# Editing a minibinder against a DUF309 domain-containing protein

The binder covers a mostly helical surface of its target, a bacterial DUF309 domain-containing protein. Aliphatic and aromatic side chains lie there among several glutamates and a pair of arginines, with the N-terminal loop alongside.

Target sequence: MLPDPWVERAWEIHRQLECLPVGTILKATVWLEERHRKAPHWKTAVAIALHYLVLAIREEGQAHADMIEEYLFRAVRWREAAILRLNEICPPTVRQGSGISCGH

Starting design, a helical minibinder of 85 residues: NVVLGVYAARKTLLKKSKNPKVKKALKPLIKKMKPAVKIAKKAAAGPKAPSKKELKKEAKKLKKKGKVSPLAIEALEEAVETVPD

Here is the predicted structure of the unmutated complex.
């Protein structure tokens, strides 16, 4: 597993969204968290994790260590939540055997 | 394990960031969380892992020192809780 696929994805999204205010990104993140709370889904958790990573990237210019820390911890926690929910739908044994289990 | 994930994410941001002020902020954060990373690596060690009880003692001792952020301590306690009894 590549150690940084989520951070690399977040950098791509950051470039696409750089014209938007940070406040807009934060409002979207809060909306996604509320949506996930009402109807949990692994795709929503992925979106939340990526938004927190983008927020961490955007805060780099402010150099507020506490804000960078908070966003990174939230991003990683949501990544773990997304993985857990994905595993409920497609267990690791199924994914690990996908090339083998195509005939099973 | 959240502790190890944040550690890896911080190192990646350090590499990719072009802002020297952010690099200066990230380096101490990475350094300060290393004691929590060491315990989290022990928790993830599988057959060589210390007992859950021993890891809880190490985490509590680190928490009382106050040098590691509350966010990292919380994540470490969660990682230690996943260790089999």
């Amino acid at each position: 597993m590549l150690p940084d696929p989520w951070v690399e994805r977040a950098w791509e999204i950051h470039r696409q969204l750089e014209c938007l205010p940070v406040g807009t990104i934060l409002k979207a993140t809060v909306w996604l968290e509320e949506r996930h709370r009402k109807a949990p889904h692994w795709k929503t958790a992925v979106a939340i994790a990526l938004h927190y990573l983008v927020l961490a990237i955007r805060e780099e210019g402010q150099a507020h260590a506490d804000m960078i820390e908070e966003y990174l911890f939230r991003a990683v926690r949501w990544r773990e939540a997304a993985i857990l929910r994905l595993n409920e739908i497609c267990p690791p044994t199924v994914r690990q055997g996908s090339g083998i289990s195509c005939g099973h | 394990n959240v502790v190890l994930g944040v550690y890896a994410a911080r190192k990646t941001l350090l590499k990719k960031s072009k802002n020297p002020k952010v690099k200066k902020a990230l380096k101490p954060l990475i350094k300060k969380m290393k004691p929590a990373v060491k315990i989290a690596k022990k928790a993830a060690a599988g057959p060589k892992a210390p007992s859950k009880k021993e890891l809880k003692k190490e985490a509590k001792k680190l928490k009382k020192k106050g040098k590691v952020s509350p966010l990292a301590i919380e994540a470490l306690e969660e990682a230690v809780e996943t260790v089999p009894d």

All structures and binding outcomes here are computed predictions, not measurements.

1. Given R10->Q and V22->S, the variant is expected to surpass the starting design in binding. In the binder's first helix, R10 forms a salt bridge with target E69 and lies against target L72, whereas Q10 only grazes that leucine. In the second helix, S22 keeps valine's contact with target E60 and adds a hydrogen bond to its backbone. Binder V6, K11 and A25 pick up target L72, M1 and A63 respectively, while binder L13 leaves target W11. The new hydrogen bond may contribute, but the edits cannot be judged separately. Both are carried forward.

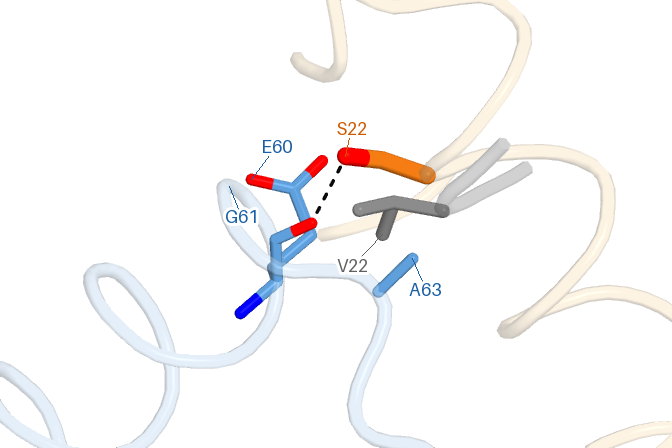
V22->S beside target E60, G61 and A63, with the old side chain gray, the new one orange and target residues blue. Each close-up shows one of several predicted models, with close polar atoms joined by dashes; a bond that most other predictions lack is treated as absent in the text.

2. V2->P with E78->A appears to have no effect on predicted binding. Binder V2 rests on target F73, V76 and R77; proline keeps F73 and reaches target E80 instead of the others. In the fourth helix, alanine removes the salt bridge from binder E78 to target R77, which suggests that this bridge is dispensable. Neither edit is kept.

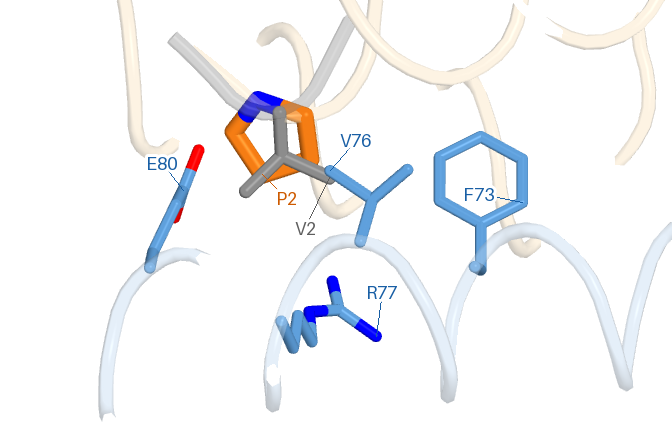
V2->P with target F73, V76, R77 and E80.

3. This round tests Q10->M, L71->M and E78->I, and the variant is predicted to bind about as strongly as the best design so far. Binder M10 settles against target L72, while binder I78 gives up the bridge to target R77. In the fourth helix, M71 covers target E69, E70 and F73 just as leucine does, as one might expect of a flexible hydrophobic side chain of similar size. The edits are dropped.

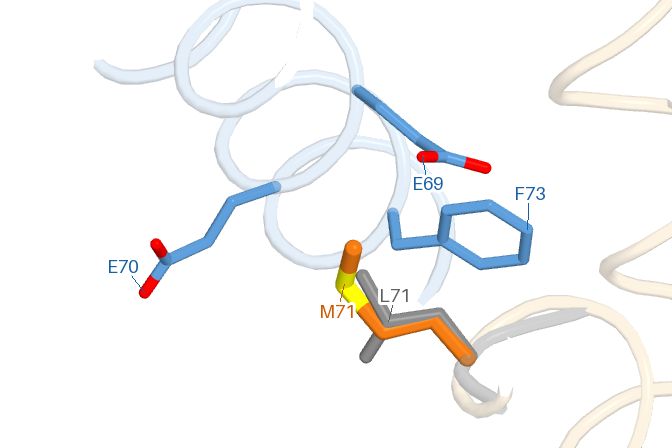
L71->M with target E69, E70 and F73.

4. With K11->R and E78->A, the variant is expected to match the best design so far. Either long, basic side chain at binder position 11 lies against target M1. The bridge to target R77 again disappears at no evident cost, perhaps because water competes well for these charges. The design stays as it is.

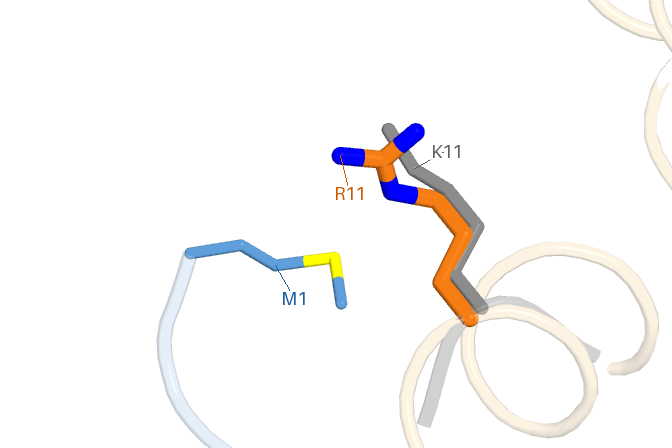
K11->R beside target M1.

5. M33->F with A72->Y appears to impair modelled binding. Binder F33 touches target F73 as methionine does. Binder A72 scarcely reaches that ring, whereas tyrosine presses on it and hydrogen-bonds to target E69. However, binder L29 loses target A65 and binder L71 loses target E70, so the added bulk may displace neighbouring contacts. Both edits are discarded.

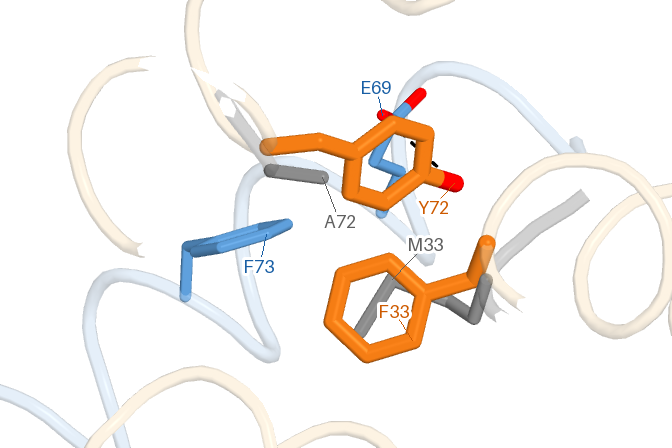
A72->Y and M33->F with target E69 and F73.

6. Next come Q10->H and L71->F, and this binder is predicted to bind far more weakly than the best design so far. H10 makes fuller contact with target L72 than glutamine does. Binder F71 retains target E70 and F73 but loses target E69. A rigid ring may fit poorly in leucine's place, though these modest changes do not explain so large a drop. Neither edit is kept.

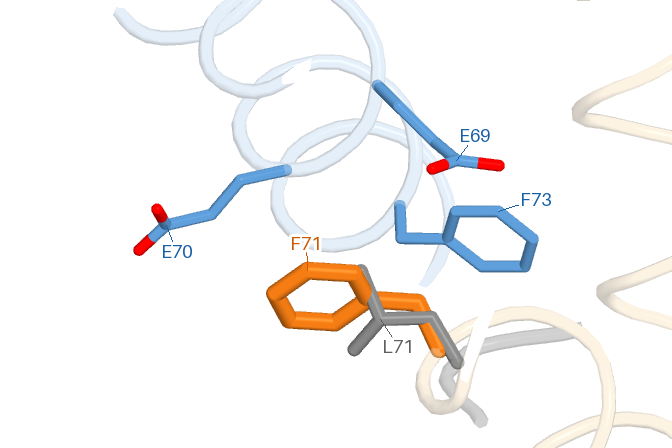
L71->F with target E69, E70 and F73.

7. Given A25->S and L29->E, binding is expected to roughly equal that of the best design so far. In the second helix, S25 only brushes target A63 and A65, where alanine sits against A63. Binder L29 lies across target A65, I68 and E69; glutamate gives up that packing and puts a negative charge near E69. The contacts do not explain why this is tolerated. The edits are set aside.

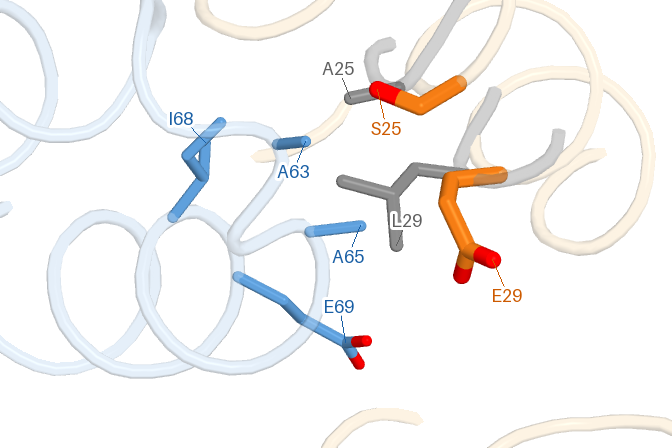
L29->E and A25->S with target A63, A65, I68 and E69.

8. L13->T with K16->E appears to impair predicted binding severely. In the first helix, L13 sits against target V7 and L72, and the shorter threonine hardly reaches the target. Binder K16 lies along target E8 and W11 and forms a salt bridge with E8, which glutamate instead confronts with a like charge. Binder T12 also loses its hydrogen bond to the backbone of target D4. Lost packing and repulsion could both contribute, and both edits are rejected.

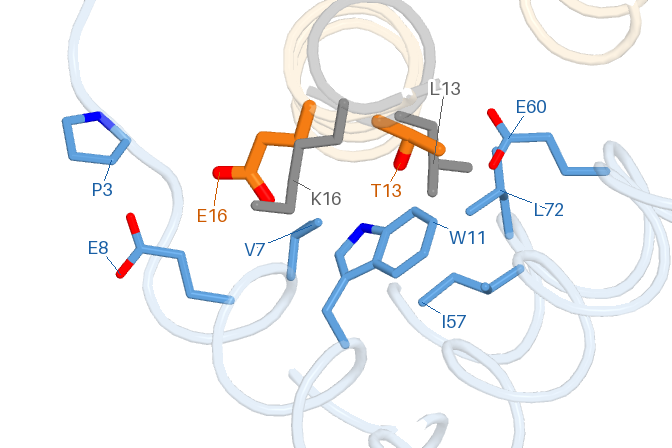
K16->E and L13->T with target residues including V7, E8, W11 and L72.

9. The edits here are N1->D and S17->L, and computed binding is about as strong as for the best design so far. Either residue at binder position 1 merely grazes target E80. Binder S17, in a loop, trades its hydrogen bond to target E60 for leucine's packing against target W11 and E60, possibly an even exchange. Neither edit goes forward.

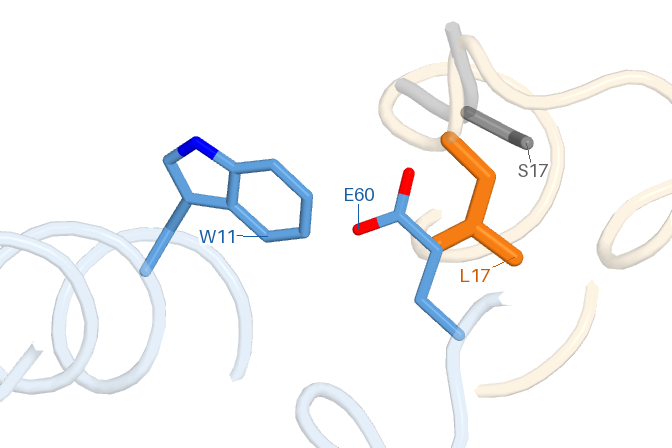
S17->L with target W11 and E60.

10. Given V6->H and S17->N, the variant is expected to fall far short of the best design so far. It has no reliable bound arrangement, so only the old contacts can guide us. Binder V6 nestles against target L72, F73 and V76, and binder S17 hydrogen-bonds to target E60. A larger, polar histidine plausibly suits that hydrophobic patch poorly, although asparagine may share the blame. Both are dropped.

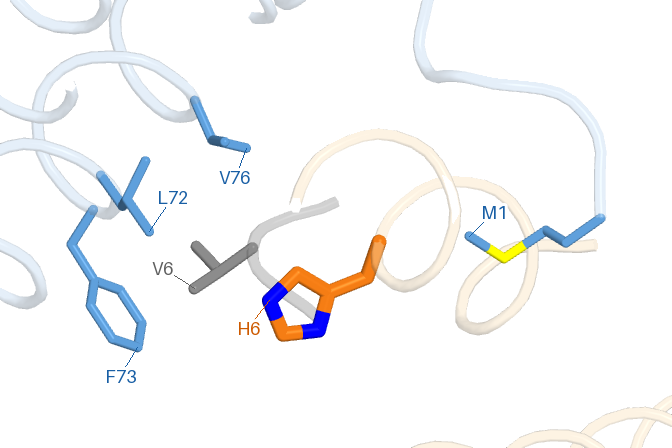
V6->H laid onto the earlier design's pose, with target M1, L72, F73 and V76.

11. Together, N1->A, S69->Y and A72->G appear to weaken modelled binding greatly. Beforehand, binder loop residue S69 hydrogen-bonds to target E69, while binder N1 and A72 make only glancing contacts. The variant cannot be placed on the target with confidence. Tyrosine may be too large for serine's site, and glycine may loosen the fourth helix. None of the edits is retained.

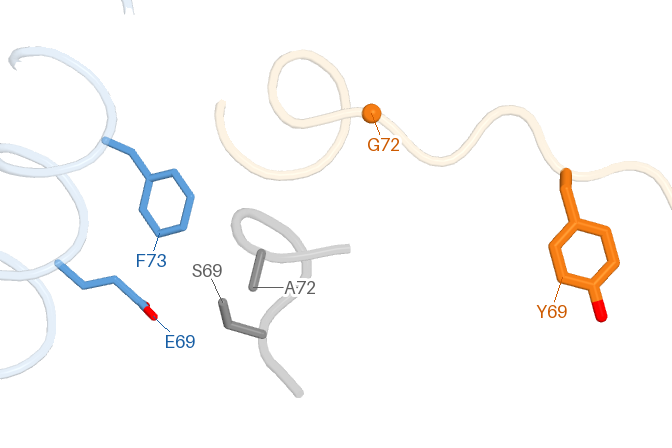
S69->Y and A72->G laid onto the earlier design's pose, with target E69 and F73.

12. This round tests A9->S and L71->E, giving a binder predicted to bind more weakly than the best design so far. Binder position 9 only skims the target either way. Binder E71 still touches target F73, but it brings a carboxylate close to target E69 and E70, where leucine packs without any charge. Repulsion is a likely cause, and the edits are discarded.

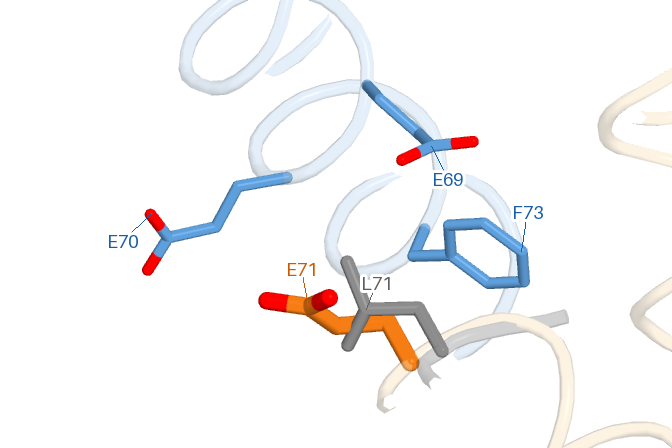
L71->E with target E69, E70 and F73.

13. With N19->D and A25->V, the variant is expected to outdo the best design so far. Binder N19 brushes target G61, whereas D19 has no persistent contact. Binder V25 keeps alanine's contact with target A63 and extends to target A65, so a somewhat larger hydrophobic group may fill this spot better. Elsewhere, binder L13 gains target I57, while binder K11 and L29 lose target M1 and E69 respectively. Neither edit is tested alone, and both are carried forward.

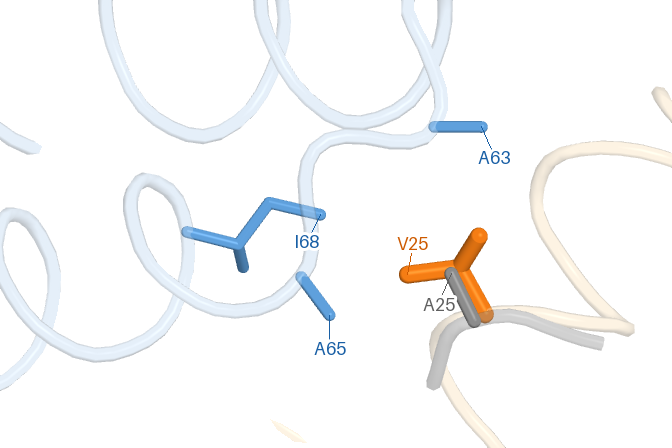
A25->V with target A63, A65 and I68.

14. K15->A, V68->T and A79->L appear to improve predicted binding. Alanine removes the hydrogen bond from binder K15 to the backbone of target M1, and binder positions 68 and 79 make no lasting target contact before or after. Binder K11 and L29 regain target M1 and E69, while binder V2 loses a backbone hydrogen bond to target E80 and binder L71 leaves target E70. These contacts offer no clear explanation. All three edits join the best design so far.

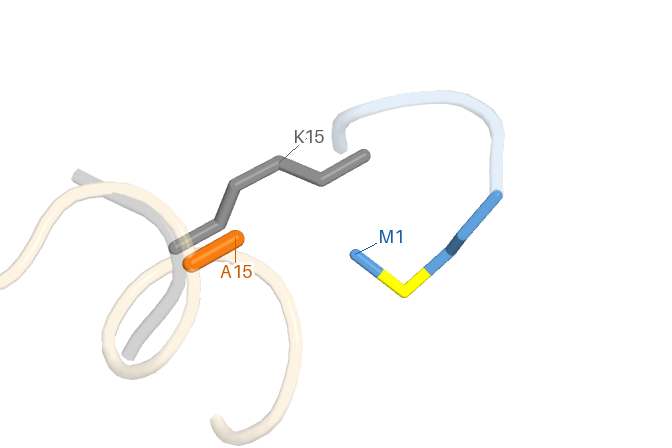
K15->A beside target M1.

15. Next are L26->R and L71->I, and computed binding is weaker than for the best design so far. R26 keeps leucine's contact with target E60, adding a salt bridge to it and a hydrogen bond to the backbone of target A56. Binder I71 still meets target E69 and F73. Yet binder T12 loses target P3 and its hydrogen bond to target D4, and binder V25 loses target A63. The local gains may come at the price of shifting the binder. Neither edit is kept.

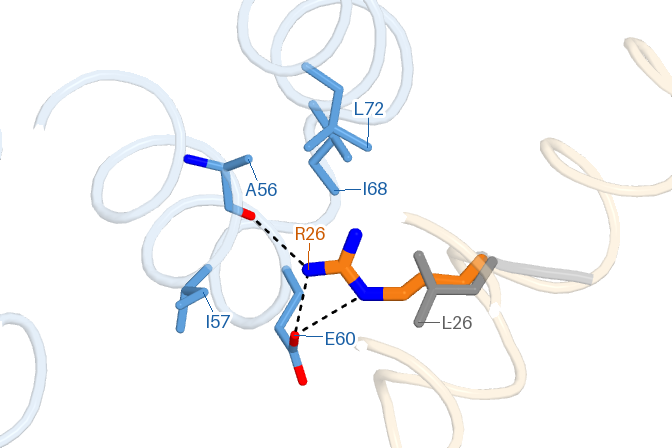
L26->R with target A56, I57, E60, I68 and L72.

16. Given T12->L and A75->Q, the variant is expected to fall far below the best design so far, and its position on the target is uncertain. Binder T12 fits against target P3, D4 and V7 and hydrogen-bonds to the D4 backbone; leucine is larger and has no hydroxyl. Binder A75 faces target F73, where glutamine may lack room. Either edit could be responsible, and both are dropped.

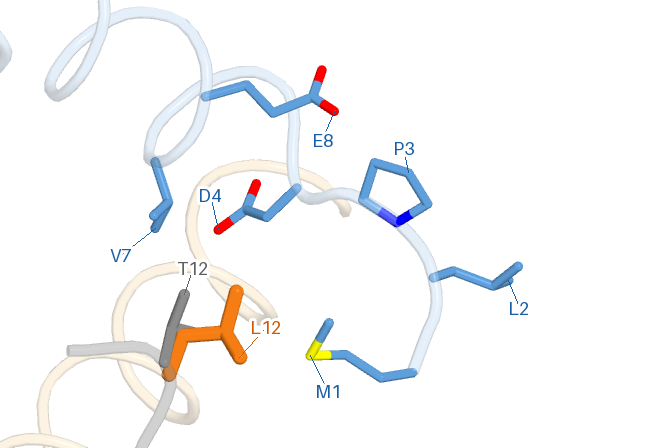
T12->L laid onto the earlier design's pose, with target residues including P3, D4 and V7.

The best design overall comes from round 14 and carries R10->Q, K15->A, N19->D, V22->S, A25->V, V68->T and A79->L. It is predicted to bind far better than the start, with a confidently modelled interface.

Final sequence: NVVLGVYAAQKTLLAKSKDPKSKKVLKPLIKKMKPAVKIAKKAAAGPKAPSKKELKKEAKKLKKKGKTSPLAIEALEELVETVPD

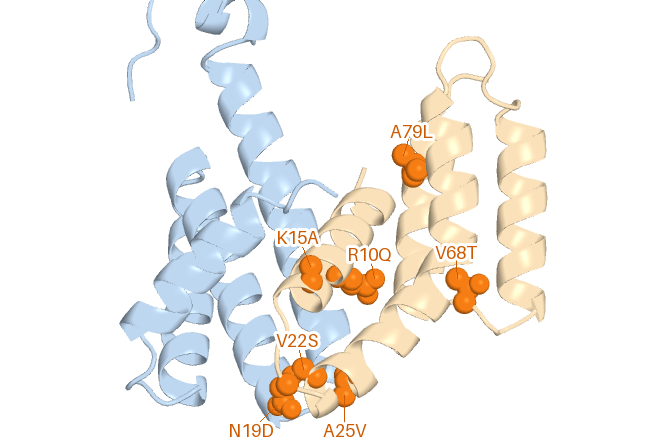
The whole final complex, with the target pale blue, the binder pale orange and side chains that differ from the start as orange spheres.

The predictions favor compact hydrophobic side chains over the target's nonpolar surface. Binder V2, V6, M33, L71 and A75 surround target F73, binder L13 meets target V7, I57 and L72, and binder V25 covers target A63 and A65. Around these, they favor small hydroxyl-bearing residues: binder T12 and S22 bond to the target backbone at D4 and E60, and binder S69 bonds to target E69. Binder K16 supplies a positive charge for target E8, whereas the salt bridges from binder positions 10 and 78 seem optional.

Since the edits always come in groups, these preferences are inferences. The predictions argue against acidic residues at binder positions 16 and 71, though one is tolerated at 29, and against extra bulk at binder positions 6, 12, 69, 72 and 75. At binder position 71 they favor leucine or methionine over phenylalanine or isoleucine. They also caution against large side chains that gain a hydrogen bond or salt bridge while contacts elsewhere come apart.